The target was a heme-binding protein with the sequence: MKVISTGILLAGCLALPAMADGVLSSKNLSLELADKLASQTISACNAKGYQVSVTVLDRAGIPLVMKKMDNAGPHTVKASRMKAYTALSTKNPSENVMKSAQSNAAAENLRNIPGFLLLAGGVPVKVGTETIGAIGVGGAPGGHLDQQCATDALAASAAALKA

The starting design was a 78-residue helical minibinder with the sequence: SIDVDAFLDGKLSDEEAAALLREIIAAAKQGGPRDYVQSLLQFALAFAENGGYKIPPELVAEGRRHLERLEEERRRNQ

Modelled complex:
């Protein structure tokens, strides 16, 4: 009936609460994972016969990787970045932002935000509910086809995105 | 031809942006469907609205009709 108390007291002591000290911690997308996601997105689009550009942004909106397939149009470079930026900033697929702007007067002016492009083809990269970056794709003959390439890549890297 | 990069950067006048859109529509009318032309037309229509250009509504409507035609042709060929 004794001795027990000592071990319990020591083992129990300290998950101290993380004090709010004005410094935030957040997850960010690494260059290595961004490069893998970009390559997998290109591979998915290539298998479908599409020529695209892919841009992967970190959580702060900084491009980590841009890859343009040989026959993708030059417009796809900026388009892929803008779709990624839209998805990053809103934490939603750019298709959802587009549909919201088309159907909701309060959202109409999202199309006017510099750097936004309200077309499908941008998706957030998430760990749990935290957005850590975004992928944008431009060049397929429809934005939903661009987006499918990115979602296929995210599915292929699901293990790396587990919390 | 008008510079697509200047269009994307918001550096064109409204008239220059409209002229570029007319050129893209003309390219869409001349050939069979191609992924490049279809992607470019979709992007140009969306960016004209997003970039704050004042494009004649009838020209935008014309561009959308051709985009829909190209999408239909792609579906038929799948």
């Amino acid at each position: 009936m004794k001795v027990i108390s000592t071990g319990i007291l020591l083992a129990g002591c300290l998950a101290l609460p993380a004090m709010a000290d004005g410094v935030l911690s957040s997850k960010n997308l690494s260059l290595e994972l961004a490069d893998k996601l970009a390559s997998q997105t290109i591979s998915a689009c290539n298998a479908k016969g599409y020529q695209v550009s892919v841009t992967v942004l970190d959580r702060a909106g900084i491009p980590l990787v841009m890859k343009k397939m040989d026959n993708a149009g030059p417009h796809t470079v900026k388009a892929s970045r803008m779709k990624a930026y839209t998805a990053l900033s809103t934490k939603n697929p750019s298709e959802n932002v587009m549909k919201s702007a088309q159907s909701n007067a309060a959202a109409e002016n999202l199309r006017n935000i510099p750097g936004f492009l309200l077309l499908a083809g941008g998706v957030p990269v998430k760990v749990g509910t935290e957005t850590i970056g975004a992928i944008g794709v431009g060049g397929a003959p429809g934005g939903h086809l661009d987006q499918q390439c990115a979602t296929d890549a995210l599915a292929a890297s699901a293990a790396a995105l587990k919390a | 031809s008008i510079d697509v990069d200047a269009f994307l950067d918001g550096k064109l006048s409204d008239e220059e942006a409209a002229a570029l859109l007319r050129e893209i529509i003309a390219a869409a009318k001349q050939g069979g469907p191609r992924d490049y032309v279809q992607s470019l037309l979709q992007f140009a229509l969306a960016f004209a609205e997003n970039g704050g250009y004042k494009i004649p509504p009838e020209l935008v409507a014309e561009g959308r009709r051709h985009l829909e035609r190209l999408e239909e042709e792609r579906r038929r060929n799948q």

The site on the target combined a helical stretch, bearing H75, K78, A79 and M82, with R111 and two loop segments, F116 to L119 and G139 to G142. Binder helix 3 supplied most of the starting interface, running from D35 beside target P141 to N50 beside target R111, with S39 hydrogen-bonded to target H75 in between. In helix 1, V4 lay against target H75, L8 rested on target K78, and D9 formed a salt bridge with the same lysine. From helix 4, R74 reached target P141. All structures and binding effects described here, however plausible, are predictions rather than measurements.

The mutation V4→S left predicted affinity essentially unchanged. Serine lay against target H75 just as valine had, suggesting that this contact from helix 1 did not require a hydrophobic side chain. The starting design remained the parent sequence, the best so far and the basis for the next variant.

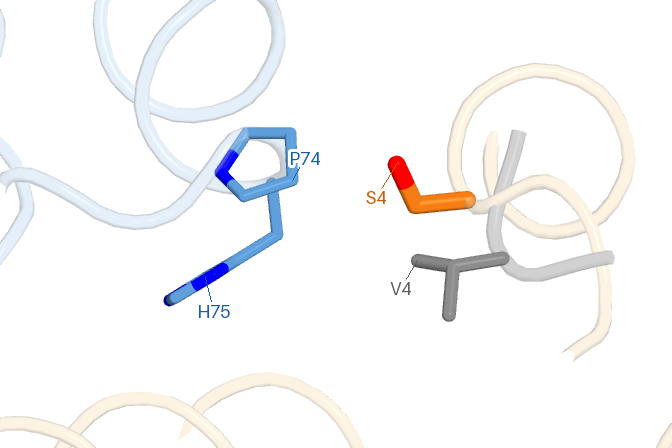
V4→S beside target P74 and H75, with the old side chain in gray, the new one in orange and target residues in blue. Dashes in these pictures mark polar contacts in a single prediction; the text follows the consensus of the predictions, so the two can differ.

Q42→E, in helix 3, was expected to enhance affinity and was carried forward. Glutamine had only grazed target L119, P141, G142 and G143, and glutamate made similarly faint contact with the two glycines. The mutation added a negative charge with little change in shape, but these contacts did not explain the gain.

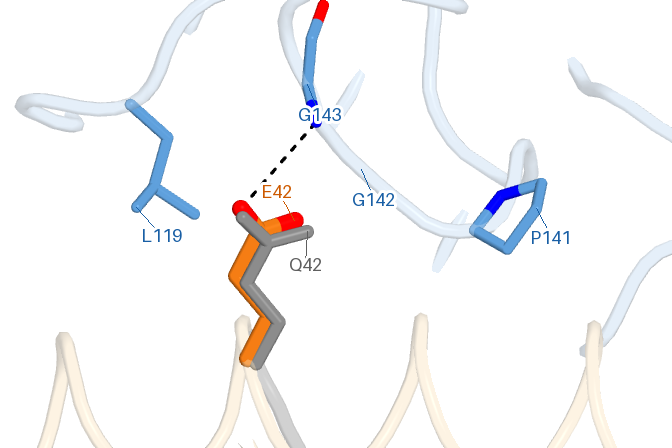
Q42→E with target L119, P141, G142 and G143.

Predicted affinity decreased sharply with S39→F/R74→F. In the parent sequence, S39 sat against target G139 and R74 lightly touched target P141, whereas the variant could not be placed reliably on the target. A phenyl ring may have been too large for the space occupied by serine, although this pair alone could not separate the two mutations.

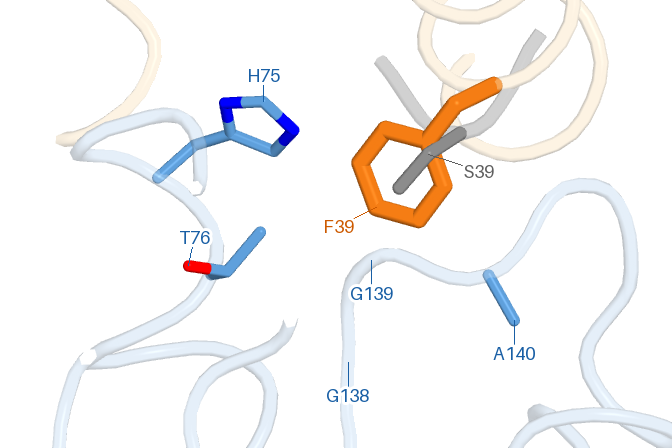
S39→F among target H75, T76, G138, G139 and A140.

N50→Q was predicted to boost binding and entered the parent sequence. Asparagine had scarcely reached target R111. Glutamine, longer by one methylene, hydrogen-bonded to the backbone of target R111, F116 and L118 and lay against R111 and L117. The added reach probably let its amide meet exposed main-chain groups. Elsewhere, binder D5 gained a salt bridge with target K78.

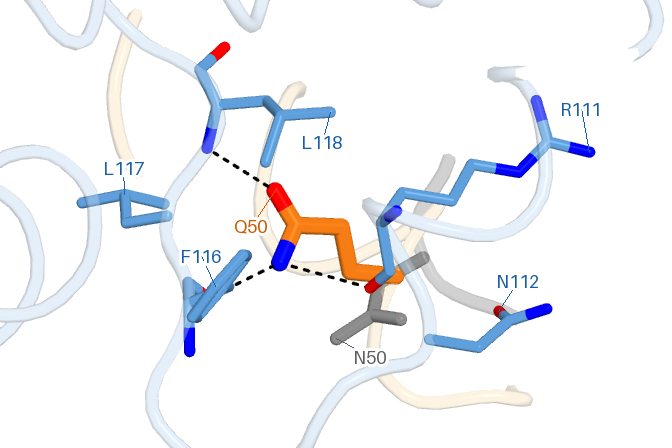
N50→Q with target R111, N112, F116, L117 and L118.

The Q38→M variant was superior by the score and was retained. Methionine kept the contact with target P141 but gave up glutamine's hydrogen bond to that residue's backbone, while binder Y36 lost contact with target H75. A flexible, nonpolar side chain may have suited the proline ring well enough to outweigh both losses.

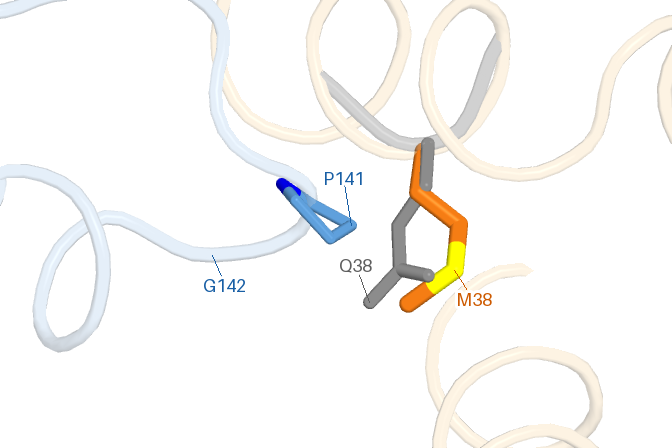
Q38→M beside target P141 and G142.

With F47→V/G51→K, predicted affinity increased, and both mutations were kept. Phenylalanine had rested on target M82, whereas valine only brushed target L117, and neither residue at position 51 made a lasting target contact. Binder Q50 gained contact with target L118, and binder R74 lost a hydrogen bond to target Y50. This end of helix 3 may have settled better against the loop, but neither mutation could be credited alone.

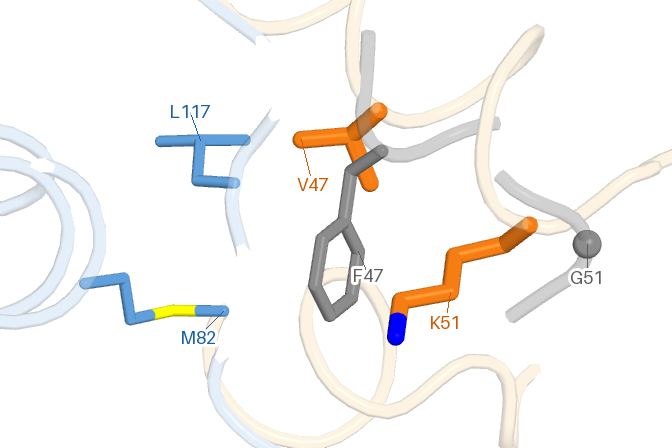
F47→V/G51→K with target M82 and L117.

F43→Y made no appreciable difference to predicted binding and was not adopted. Tyrosine touched the same target residues as phenylalanine, namely H75, A79 and L117, so the added hydroxyl appeared to be tolerated. The salt bridge between binder D9 and target K78 disappeared without an evident net cost.

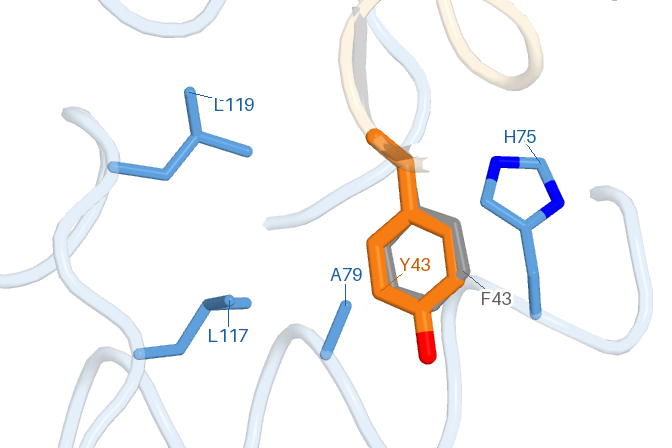
F43→Y with target H75, A79, L117 and L119.

In helix 2, L20→Y was expected to enhance affinity, and the variant became the parent sequence. Leucine had made no consistent target contact, and tyrosine only just reached target H75. Binder D5 also came to rest on target K78, and binder R74 regained its hydrogen bond to target Y50. With so little direct contact, the benefit may have arisen from how the larger ring supported the binder's helices.

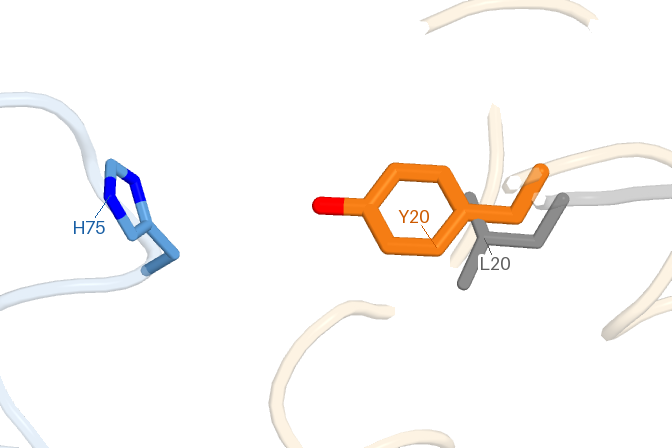
L20→Y near target H75.

Y20→R, at the same position, was predicted to diminish binding, so tyrosine stayed. Arginine had no stable contact with the target. Binder L8 left target L117, D9 lost its salt bridge to target K78, and R74 lost its bond to target Y50, although D5 paired with that lysine and F43 gained target L117. These scattered changes were again consistent with an indirect role for position 20.

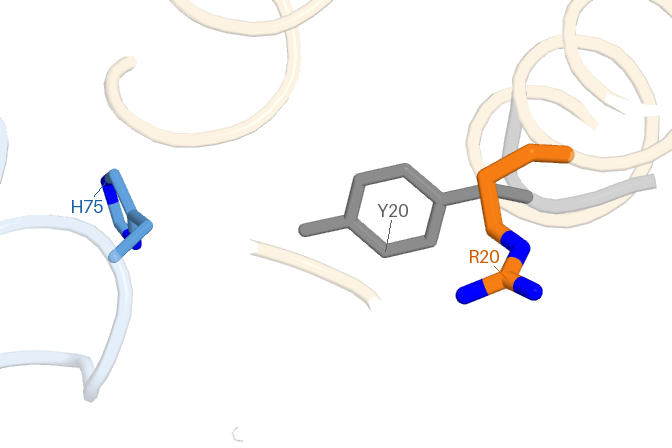
Y20→R near target H75.

The double mutation L40→Y/F43→I was level with the parent sequence by the score and was set aside. Tyrosine preserved leucine's contact with target H75, while isoleucine kept target H75 and A79 and added L119. Binder K51 gained a hydrogen bond to the backbone of target F116, but binder L8 lost target M82 and L117. The gains and losses may have cancelled.

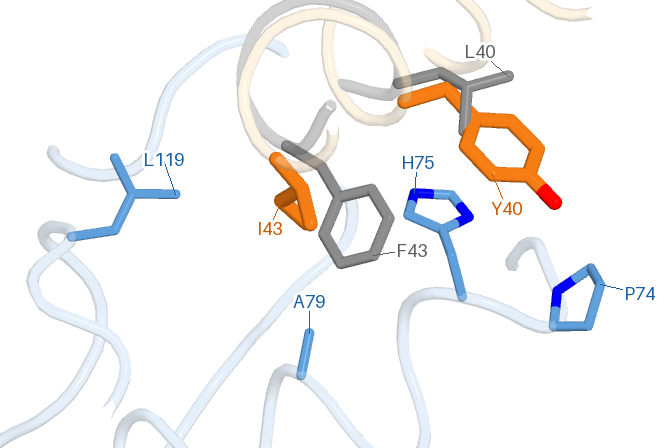
L40→Y/F43→I with target P74, H75, A79 and L119.

On its own, R74→F left predicted affinity about where it was, and arginine was kept. Arginine had hydrogen-bonded to target Y50 and touched P141, while phenylalanine lay against target Y50, P141 and L145, apparently replacing a polar bond with comparable nonpolar contact. This pointed to S39→F as the likelier cause of the earlier large loss, although the parent sequence had since changed.

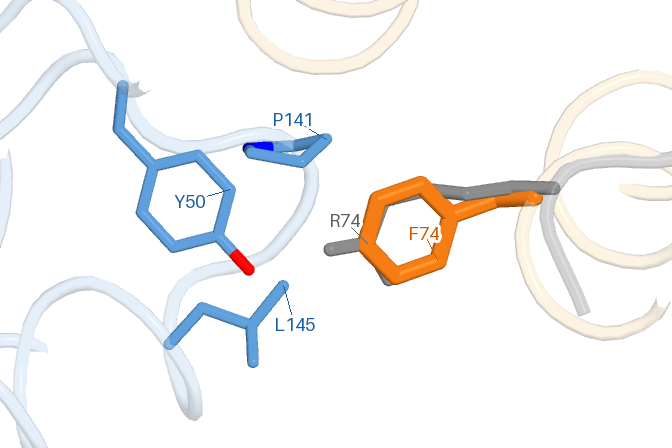
R74→F with target Y50, P141 and L145.

Q50→A was expected to reduce affinity greatly. Alanine, lacking an amide, lost the hydrogen bonds to the backbone of target R111, F116 and L118 and touched only L119. Further along the helix, binder D35 left target P141, and S39 exchanged its bond to target H75 and its packing against G139 for a bond to the G139 backbone. New contacts from binder L8 and K51 did not compensate, suggesting that the amide helped to position helix 3 as a whole.

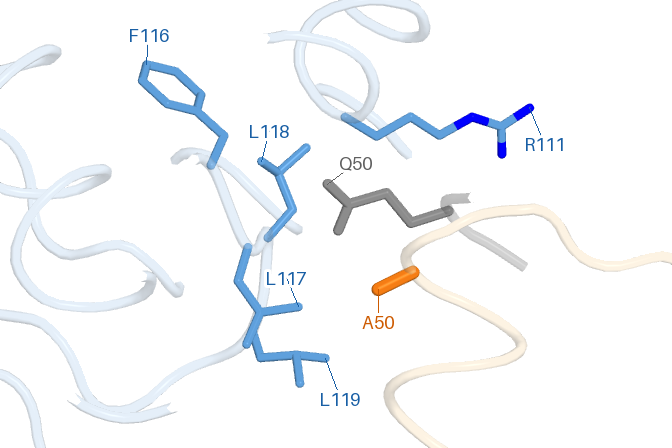
Q50→A with target R111 and F116 to L119.

The V4→M variant was inferior by the score. Methionine still touched target H75, but binder L8 lost target L117, and D5 replaced D9 in the salt bridge with target K78. Binder F43 gained target L117, and K51 bonded to the backbone of target F116. Since serine had been tolerated here, the longer side chain may have displaced helix 1.

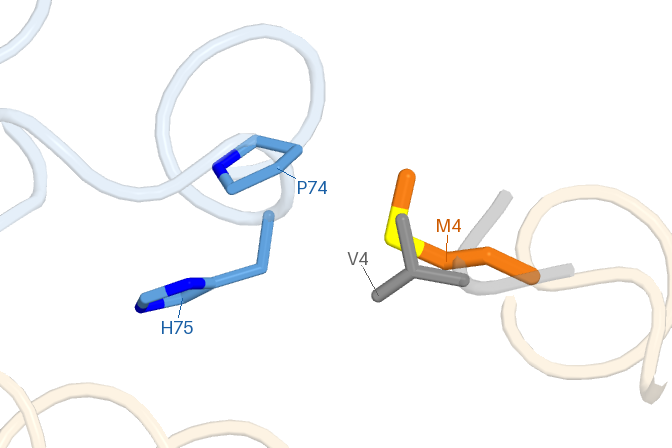
V4→M beside target P74 and H75.

Predicted binding held steady with G32→A/F43→E, which was not carried forward. Position 32, in a binder loop, made no persistent target contact in either form. Glutamate at position 43 kept target H75 but lost A79. Meanwhile, binder L8 traded target L117 for A79, Y36 met target H75, and K51 bonded to the backbone of target F116. These adjustments may have offset the loss of the ring.

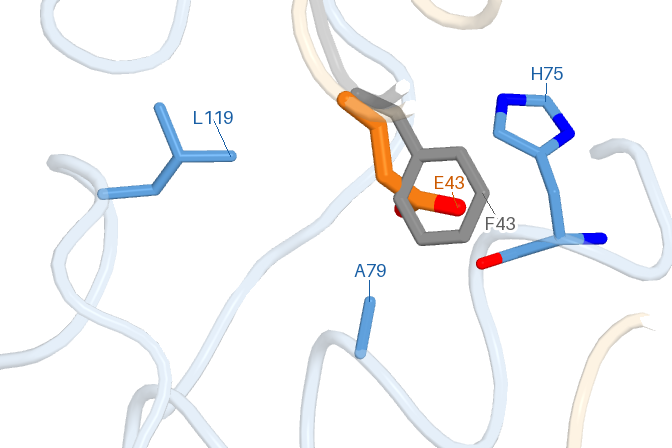
F43→E with target H75, A79 and L119.

A large decrease in predicted affinity followed D9→N. Aspartate had formed a salt bridge with target K78, whereas the similarly sized but neutral asparagine found no steady partner. Binder V4 also lost target H75, and L8 lost target L117, despite a new bridge from D5 to target K78. The charge probably helped to hold helix 1 in place, though the bridge alone may not explain the effect, since F43→Y had lost it without penalty.

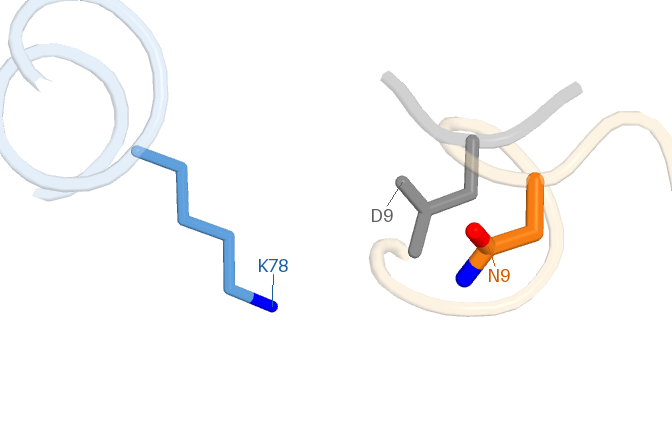
D9→N beside target K78.

The reversion Q50→N was roughly neutral for predicted affinity, and glutamine was retained. Asparagine now lay against target R111 and L118 and kept the backbone hydrogen bond to L118 alone. However, the backbone of binder E49 bonded to target R111, and K51 bonded to the backbone of target F116. These substitutes may explain why the shorter amide sufficed here, having trailed glutamine when position 51 was still glycine.

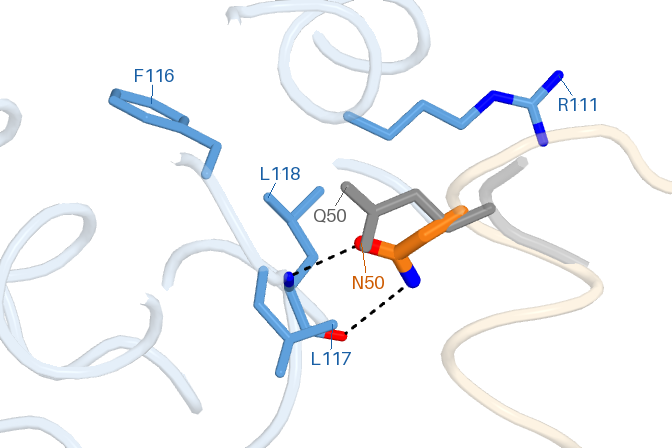
Q50→N with target R111, F116, L117 and L118.

F43→N was neither superior nor inferior by the score, leaving the parent sequence in place. Asparagine kept target H75 and lost A79, while binder K51 bonded to the backbone of target F116 and L8 left target L117. As with the other replacements at this position, the aromatic ring appeared dispensable.

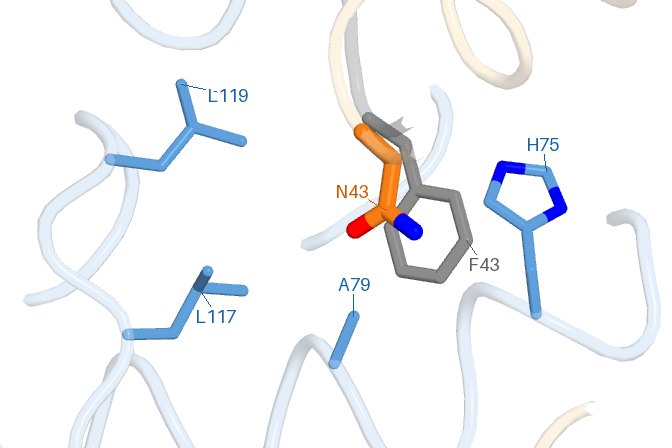
F43→N with target H75, A79, L117 and L119.

The best design overall carried L20→Y/Q38→M/Q42→E/F47→V/N50→Q/G51→K. It was far superior to the start by the score, and its interface was modelled with confidence. Its sequence was: SIDVDAFLDGKLSDEEAAAYLREIIAAAKQGGPRDYVMSLLEFALAVAEQKGYKIPPELVAEGRRHLERLEEERRRNQ

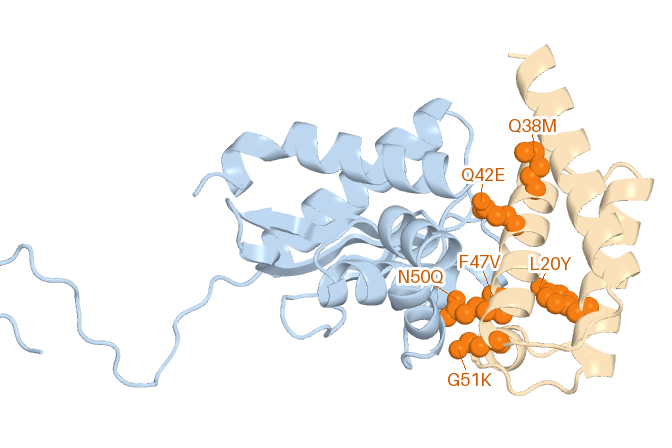
The final complex, with the target in pale blue, the binder in pale orange and the side chains that differ from the start as orange spheres.

Taken together, the predictions favored a binder held to this target by polar side chains at well-separated positions. Binder position 50 called for an amide able to reach the target backbone at R111, F116 and L118, with glutamine preferred and asparagine adequate when its neighbors supplied further bonds. Position 9 called for a negative charge facing target K78. Position 39 appeared to need a small residue such as serine beside target H75 and G139, although that inference rested on a double mutation.

Around these positions, the predictions favored methionine at 38 against target P141, tyrosine at 20, and valine at 47 together with lysine at 51. They also favored glutamate at 42, which in the final model touched target L119 and G142 and bonded to the backbone of G143, despite the like charge of target D146 nearby. Binder position 43 accepted aromatic, aliphatic, polar and acidic residues, and position 74 accepted arginine or phenylalanine. The changes to avoid were removing the amide at 50, neutralizing position 9, placing methionine at 4 or arginine at 20, and probably adding bulk at 39.